# Variants of a minibinder against H/ACA ribonucleoprotein complex subunit nhp2

The target is H/ACA ribonucleoprotein complex subunit nhp2 from Taphrinomycotina.

Target sequence: MAKDKKDHKHSGSTEDEYDSYLPALMPIAKPLAPKKLNKKMMKTVKKASKQKHILRGVKEVVKAVRKGEKGLVILAGDISPMDVISHIPVLCEDNNVPYLYTVSKELLGEASNTKRPTSCVMIVPGGKKKDMSKVEEYKESYEEIIKEVPALEV

Starting binder sequence: GEREELIRQFAALLREILRKGPSWEKNARAYRRQIYRLRIEARRLGEEALKELNRQFEEFFREYNRRNQ

Predicted structure:
């Protein structure tokens, strides 16, 4: 742990820093995106954010899932206290919305274009305005992530 | 009462996870859903129940990390 910051001068090699986040994760932060998928996921969130195709925060995500929006929900596994996001996994499962955890609320915030730690994000292809032409900016990686989520649960 | 029973159920669930050690992860979804259901119920019962569940979870988290260090 003490050596993590000496390994890279560049920001954000999630592969090298990934293991350093693991001790802070709730034991129930599952399914957790593995290193490689996590990197792809953060890039995808960033691209979707640029197109305004994401929702940030518990209130907006819950509202969207309840309305039947389709997409991908991403939760920060290091959020405390647990009750902040603990109802979202059940909501997603009951509405057939794929979800998974990322290792850091700070990385999730950064990917979603904010300096604030971010508890959860939902990628909604096309956004509220259903701007489907811009989905091509991230469609391939988004679909790859969606395809991989089921295998993360035994 | 209802609050005290909920708190006891939550504590028992967390102790079960600790007792199983790493093998709890073979059933992680079922444990996760039980934890989330009890938290939803605590929110319905009020802030005091929710605060106590959060306190117990933080204690569990510290103990979990100590055992897996």
């Amino acid at each position: 742990m003490a050596k993590d910051k000496k390994d890279h001068k560049h920001s954000g090699s999630t592969e090298d820093e990934y293991d350093s986040y693991l001790p802070a994760l709730m034991p129930i932060a599952k399914p957790l995106a593995p290193k490689k998928l996590n990197k792809k996921m953060m890039k995808t969130v960033k691209k979707a954010s640029k197109q305004k195709h994401i929702l940030r925060g518990v209130k907006e995500v819950v509202k969207a899932v309840r309305k039947g929006e389709k997409g991908l929900v991403i939760l920060a596994g290091d959020i405390s206290p647990m009750d902040v996001i603990s109802h979202i996994p059940v909501l997603c499962e009951d509405n057939n919305v794929p979800y998974l955890y990322t290792v850091s609320k700070e990385l999730l915030g950064e990917a979603s274009n904010t300096k604030r730690p971010t508890s959860c994000v939902m990628i909604v292809p096309g956004g509220k305005k259903k701007d489907m032409s811009k989905v091509e900016e991230y469609k391939e990686s988004y679909e790859e992530i969606i395809k991989e989520v089921p295998a993360l649960e035994v | 009462g209802e609050r005290e029973e909920l708190i006891r159920q939550f504590a028992a669930l967390l102790r079960e996870i600790l007792r199983k050690g790493p093998s709890w992860e073979k059933n992680a979804r079922a444990y996760r859903r039980q934890i989330y259901r009890l938290r939803i119920e605590a929110r319905r019962l009020g802030e005091e129940a929710l605060k106590e569940l959060n306190r117990q979870f933080e204690e569990f988290f510290r103990e979990y990390n100590r055992r897996n260090q």

All structures and outcomes described here are computed predictions, and none has been measured experimentally.

## Binder helix 3 at target Pro27 and Asp83

In this model, Phe60His appears to leave the binder worse at binding the target. Binder Phe60, in helix 3, rests against target Pro27 in a loop, whereas the histidine variant cannot be placed reliably on the target. A smaller, more polar ring is probably a poorer partner for the nonpolar proline. The starting sequence remains the working design.

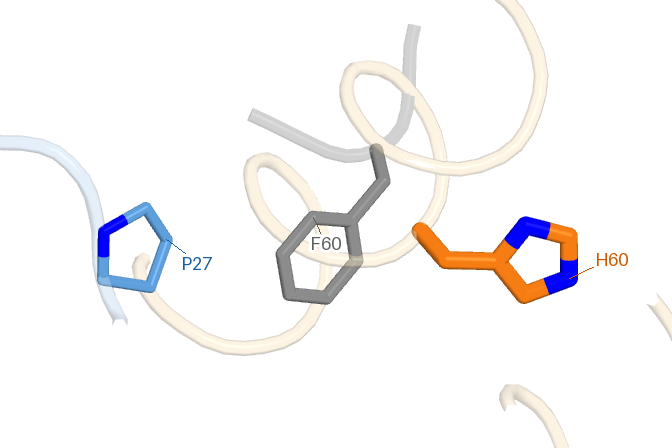
Phe60His beside target Pro27, with the old side chain in gray, the new one in orange and the target in blue. The close-ups each come from a single predicted structure, whose polar contacts are dashed; only those that persist from model to model count as bonds in the text.

The net prediction for Leu50Val is improved binding. Binder Leu50, also in helix 3, lies against target Asp83, which the shorter valine only grazes. Elsewhere, binder Arg29 gains a salt bridge to target Glu153. Drawing a hydrocarbon side chain back from the aspartate may leave more room for water or polar partners around its charge. Leu50Val is carried into the working design.

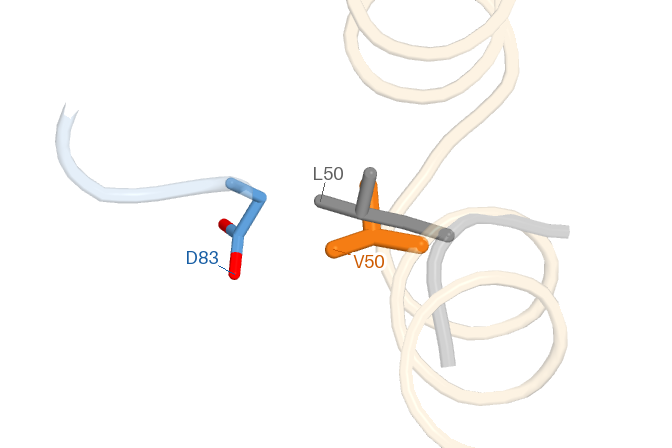
Leu50Val shown with target Asp83.

The change modeled next is Tyr64Leu, and it appears to impair binding severely. Like Phe60, binder Tyr64 contacts target Pro27, and with leucine the model finds no dependable arrangement of the complex. Proline often sits well against a flat aromatic face, which suggests that hydrophobicity alone is insufficient here. Tyr64 is retained.

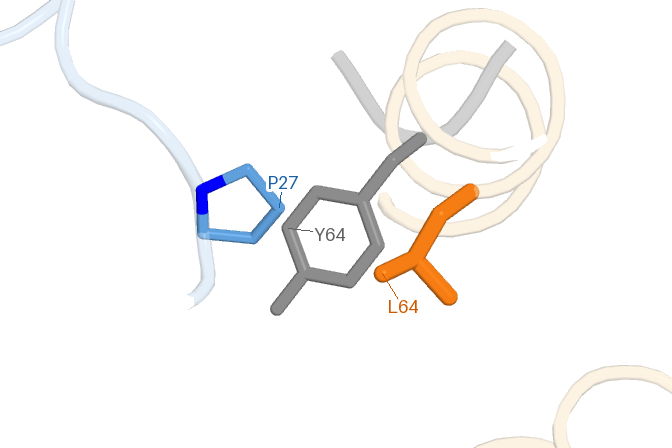
Tyr64Leu next to target Pro27.

## Binder helix 2 near target Ile28 and the target's C terminus

Arg29Trp appears, in this model, to make the binder far worse at binding. In the working design, binder Arg29 forms a salt bridge with target Glu153. Tryptophan cannot supply that charge pairing, and the variant's position on the target is uncertain. Both the missing charge and the added bulk may contribute. The change is not kept.

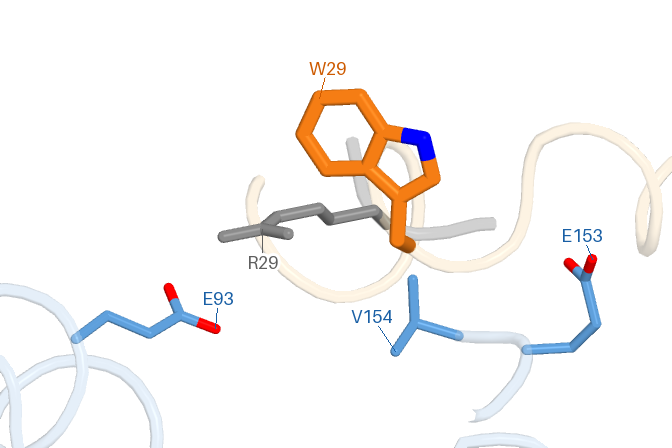
Arg29Trp with target Glu93, Glu153 and Val154.

For Arg32Phe, the predicted result is much poorer binding. Binder Arg32 lies against target Ile28 in the working design, but no trustworthy contacts can be assigned to phenylalanine. In the starting complex, this arginine forms a salt bridge with target Glu93 and hydrogen bonds with target Tyr99 and the Lys30 backbone. Those polar surroundings plausibly suit a flexible, charged side chain better than a nonpolar ring. Arg32 stays.

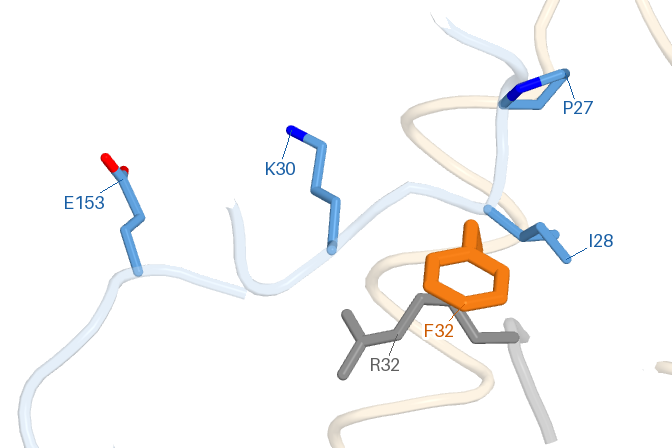
Arg32Phe among target Pro27, Ile28, Lys30 and Glu153.

## The middle of binder helix 3

Modeled here is Asn54His, which appears to weaken binding greatly. Binder Asn54 touches target Pro81 and forms a hydrogen bond with target Asp83, while the histidine variant has no well-defined binding mode. Histidine can also donate hydrogen bonds, so the difficulty may lie in fitting a larger ring where a compact amide sits. The working design keeps Asn54.

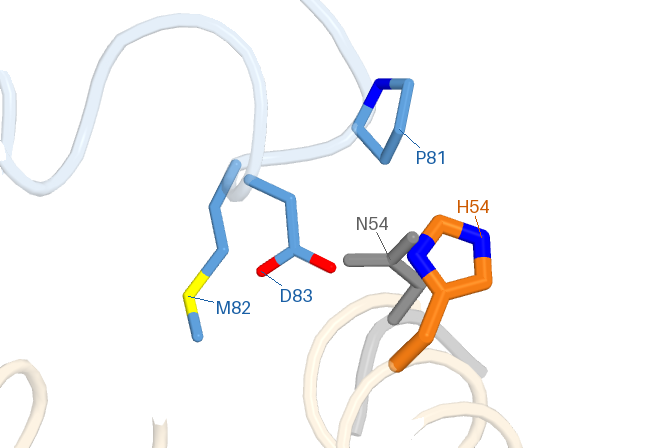
Asn54His beside target Pro81, Met82 and Asp83.

In the model, Phe57Leu leaves the binder much less able to bind the target. Binder Phe57 spans a hydrophobic patch formed by target Met26, Ile28 and Met82. With leucine, the complex is too uncertain for its contacts to be read. Leucine is also nonpolar, but it probably lacks the reach and breadth to cover this patch. Phe57 is retained.

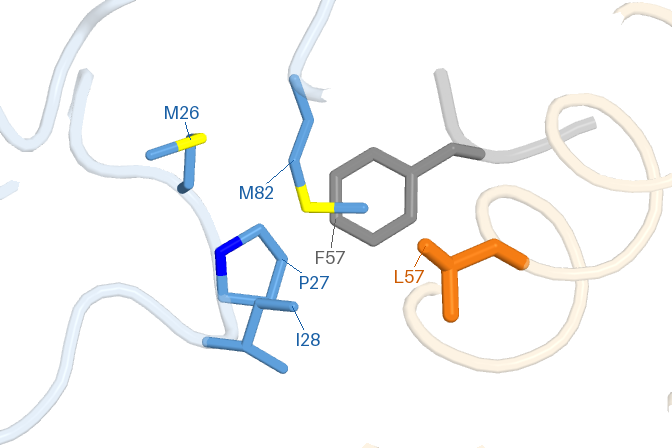
Phe57Leu with target Met26, Pro27, Ile28 and Met82.

## Positions along binder helix 2

The overall prediction for Arg29Tyr is poorer binding. Tyrosine cannot reproduce the salt bridge from binder Arg29 to target Glu153, and the model again fails to settle on a placement. The penalty is smaller than with tryptophan, but both results are consistent with a preference for a flexible, positive side chain near this acidic surface. Arg29 remains in place.

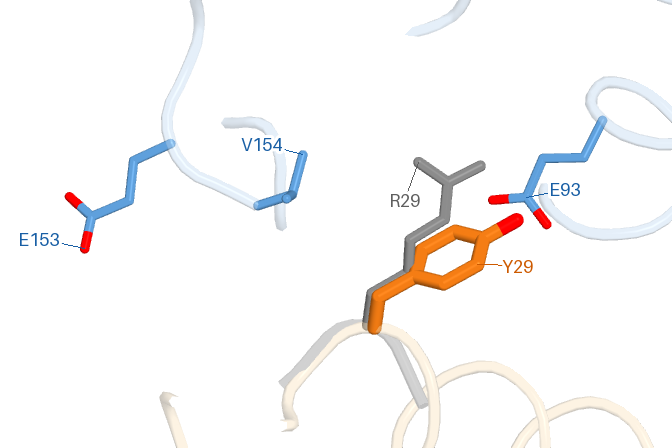
Arg29Tyr near target Glu93, Glu153 and Val154.

The next variant carries Ile40Val, which is predicted to impair binding. Neither isoleucine nor valine at binder position 40 keeps a persistent contact with the target in this comparison, so the contacts do not explain the result. Valine's lower tendency to form helices is one possible contribution. The working design is unchanged.

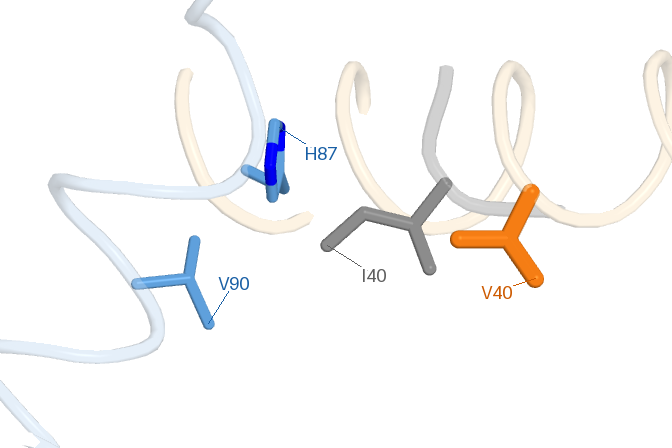
Ile40Val shown with target His87 and Val90.

## Binder helix 3 and the target loops around Met82 and Pro27

In this model, Lys51Arg appears to leave the binder far better at binding the target. Neither side chain at binder position 51 makes lasting contact with the target. Nearby, however, binder Leu53 comes to rest on target Met82, and binder Asn54 gains a hydrogen bond to the backbone of target Asp83. The benefit may therefore be indirect, perhaps through the stability or seating of helix 3. Lys51Arg joins Leu50Val in the working design.

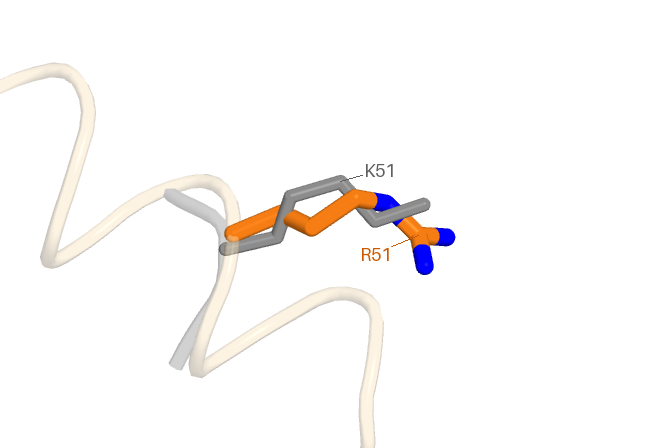
Lys51Arg on the binder, with no target residue near enough to be drawn.

For Leu53Val, the computed outcome is much poorer binding. Binder Leu53 now contacts target Met82, and shortening it leaves the binder without a reliable docked position. Valine branches close to the backbone, so it may fall short of the methionine as well as suiting the helix less. Although the same substitution is favored at binder position 50, it is not adopted here.

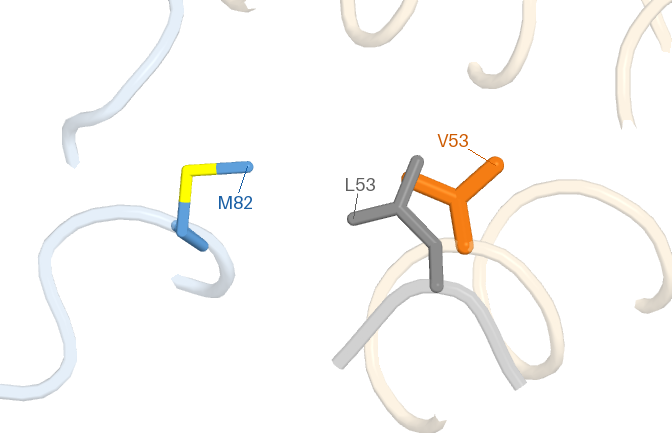
Leu53Val next to target Met82.

When Asn54Tyr is modeled, it appears to impair binding sharply. Binder Asn54 fits against target Pro81 and Asp83, and it hydrogen-bonds to both the side chain and the backbone of that aspartate. The tyrosine variant gives no credible bound arrangement. Together with Asn54His, this suggests that the site needs a small polar group and accommodates rings poorly, even those able to form hydrogen bonds. Asn54 stays.

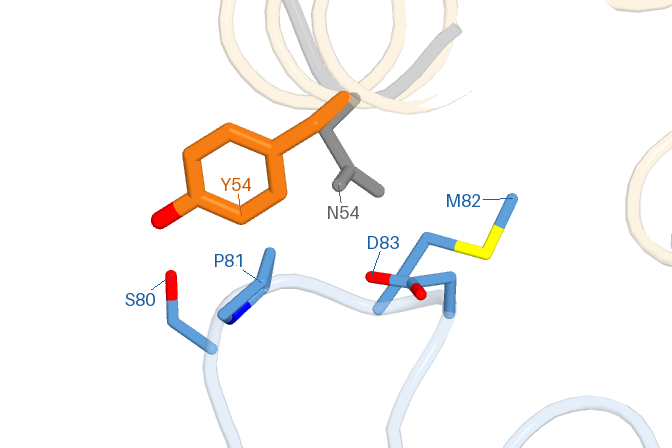
Asn54Tyr, superimposed on the earlier design's pose, with target Ser80, Pro81, Met82 and Asp83.

According to the model, Phe61Lys makes the binder better at binding. Binder Phe61 lies along target Ala24, Leu25, Met26 and Pro27, whereas lysine touches only Pro27. Binder Arg32 gains a hydrogen bond to the backbone of target Val154, and binder Trp24 loses contact with target Pro27. The reduced packing does not itself explain the gain, which may reflect the added positive charge or a small shift of the binder. The working design becomes Leu50Val/Lys51Arg/Phe61Lys.

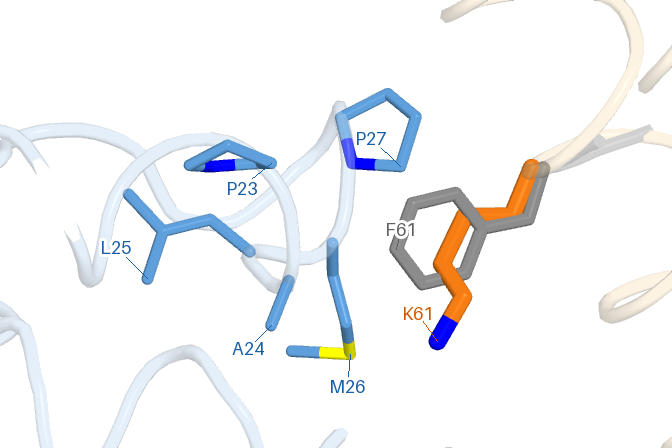
Phe61Lys alongside target residues Pro23 through Pro27.

## The middle of binder helix 2

The net prediction for Tyr36Leu is far weaker binding. Binder Tyr36 leans on His87 and Val90 in a target helix, and the leucine variant cannot be positioned with confidence. The broad tyrosine ring probably covers this partly polar surface in a way that a shorter aliphatic group cannot, although the roles of ring and hydroxyl are not separated. Tyr36 is retained.

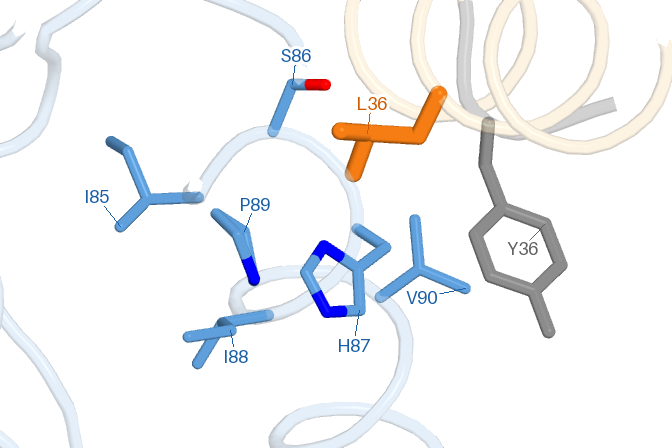
Tyr36Leu, overlaid on the earlier design's pose, with target residues Ile85 through Val90.

The change modeled in this case is Ile35Phe, and it appears to impair binding greatly. Binder Ile35 contacts target Ile28, and phenylalanine reaches target Met82 as well. However, binder Phe10 loses its own contact with Met82, and binder Ala28 and Arg32 part from target Val154. Arg32 instead meets target Ile28 and the Lys30 backbone, while binder Trp24 regains target Pro27. The larger ring seems to win its extra contact by displacing its neighbors. Ile35 stays.

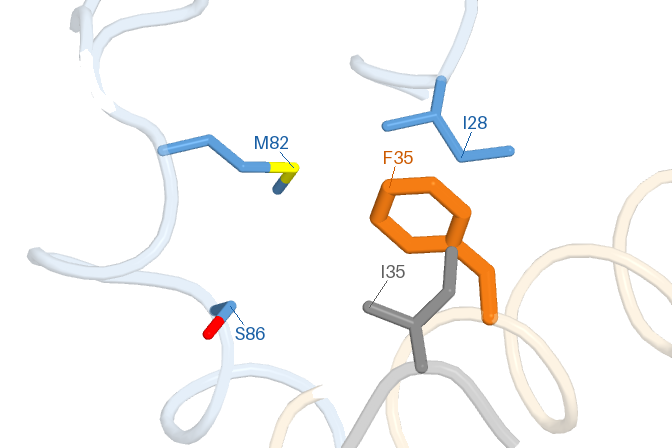
Ile35Phe among target Ile28, Met82 and Ser86.

## Target Asp83 and the target loop from Leu25 to Lys30

In this model, Val50Arg appears to leave the binder far worse at binding. Binder Val50 only brushes target Asp83, whereas arginine forms a salt bridge with it. Meanwhile, binder Ala28 and Arg32 lose target Val154, and binder Arg39 exchanges its hydrogen bond to target His87 for contact with target Met82. Binder Trp24 and Arg32 pick up target Pro27 and the Lys30 backbone, respectively. Since valine outranks both leucine and arginine, small size may matter more here than charge pairing. Val50 is kept.

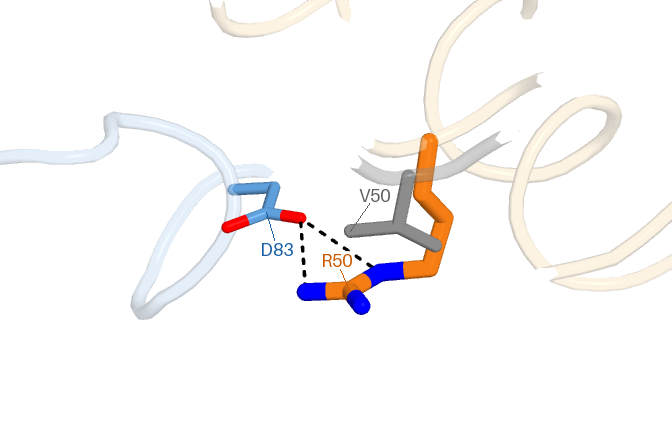
Val50Arg beside target Asp83.

For Lys61Glu, the predicted result is much poorer binding. Both side chains at binder position 61 touch target Pro27, so the contact differences lie elsewhere. Binder Phe10 loses target Met82, and binder Arg32 and Arg39 lose hydrogen bonds to the backbones of target Val154 and Asp83, respectively. Arg32 bonds instead to the target Lys30 backbone, and Arg39 meets Met82. With lysine ahead of both phenylalanine and glutamate, a preference for positive charge is plausible, although no salt bridge accounts for it. Lys61 remains.

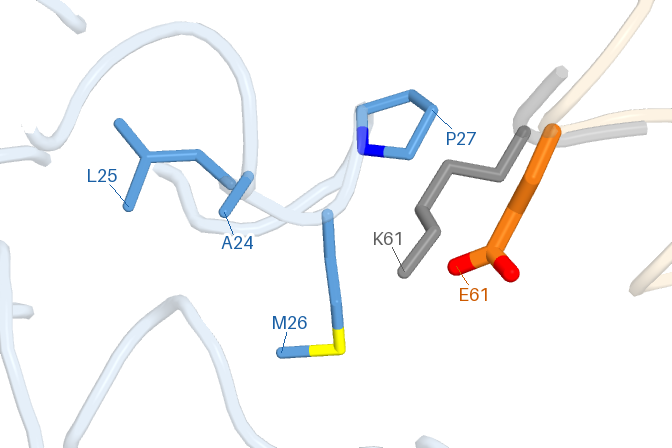
Lys61Glu with target Ala24, Leu25, Met26 and Pro27.

Trp24Ile, as modeled, appears to impair binding severely. Binder Trp24, in helix 2, lies across target Ile28 and Lys30, and the isoleucine variant has no clearly defined place on the target. The wide indole ring probably covers both Ile28 and the hydrocarbon stem of Lys30, which a small branched side chain would struggle to do. Trp24 is retained.

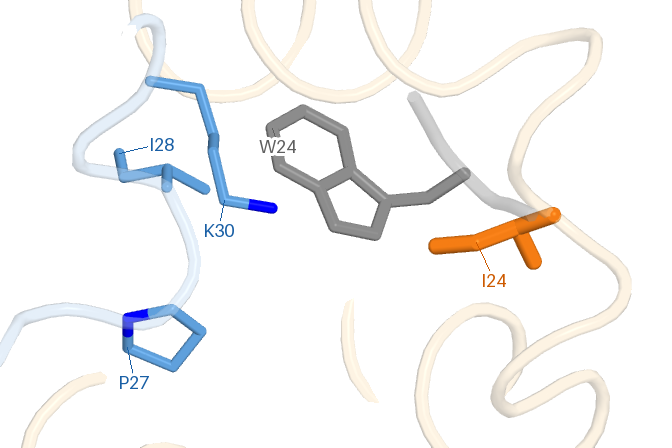
Trp24Ile near target Pro27, Ile28 and Lys30.

## The interface as a whole

The highest-ranked design is Leu50Val/Lys51Arg/Phe61Lys. It is predicted to bind far better than the starting design, and its interface is modeled with confidence.

Final binder sequence: GEREELIRQFAALLREILRKGPSWEKNARAYRRQIYRLRIEARRLGEEAVRELNRQFEEFKREYNRRNQ

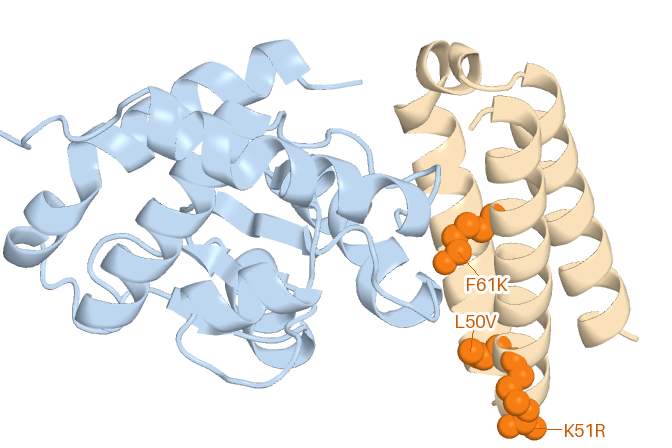
The whole final complex, with the target in pale blue, the binder in pale orange and the side chains that differ from the start as orange spheres.

The predictions favor a binder whose helices 2 and 3 lay aromatic side chains on the target's nonpolar surfaces. Binder Trp24 covers target Ile28 and Lys30, binder Tyr36 covers target His87 and Val90, and binder Phe57 spans target Met26, Ile28 and Met82. Binder Phe60 and Tyr64 both meet target Pro27. Aliphatic residues of suitable size complete this surface, with binder Ile35 on target Ile28 and binder Leu53 on target Met82.

Toward the target's acidic residues, the favored design presents arginines and a compact amide. Binder Arg29, Arg32 and Arg33 gather around target Glu93, with Arg33 also reaching Asp94, while binder Arg39, Arg43 and Asn54 engage target Asp83. Of these, only binder positions 29, 32 and 54 are tested by variants. The predictions also prefer a small valine at binder position 50, lysine at 61, and arginine at 51 despite its lack of a lasting target contact.

The changes to avoid, according to the model, are replacing the aromatics at binder positions 24, 36, 57, 60 and 64 with smaller side chains, introducing rings at 29, 32, 35 or 54, and shortening 40 or 53 to valine. Arginine at 50 and glutamate at 61 are likewise disfavored. An added contact or salt bridge can accompany weaker predicted binding, so the favored side chain is one that suits both its own site and the packing of its neighbors.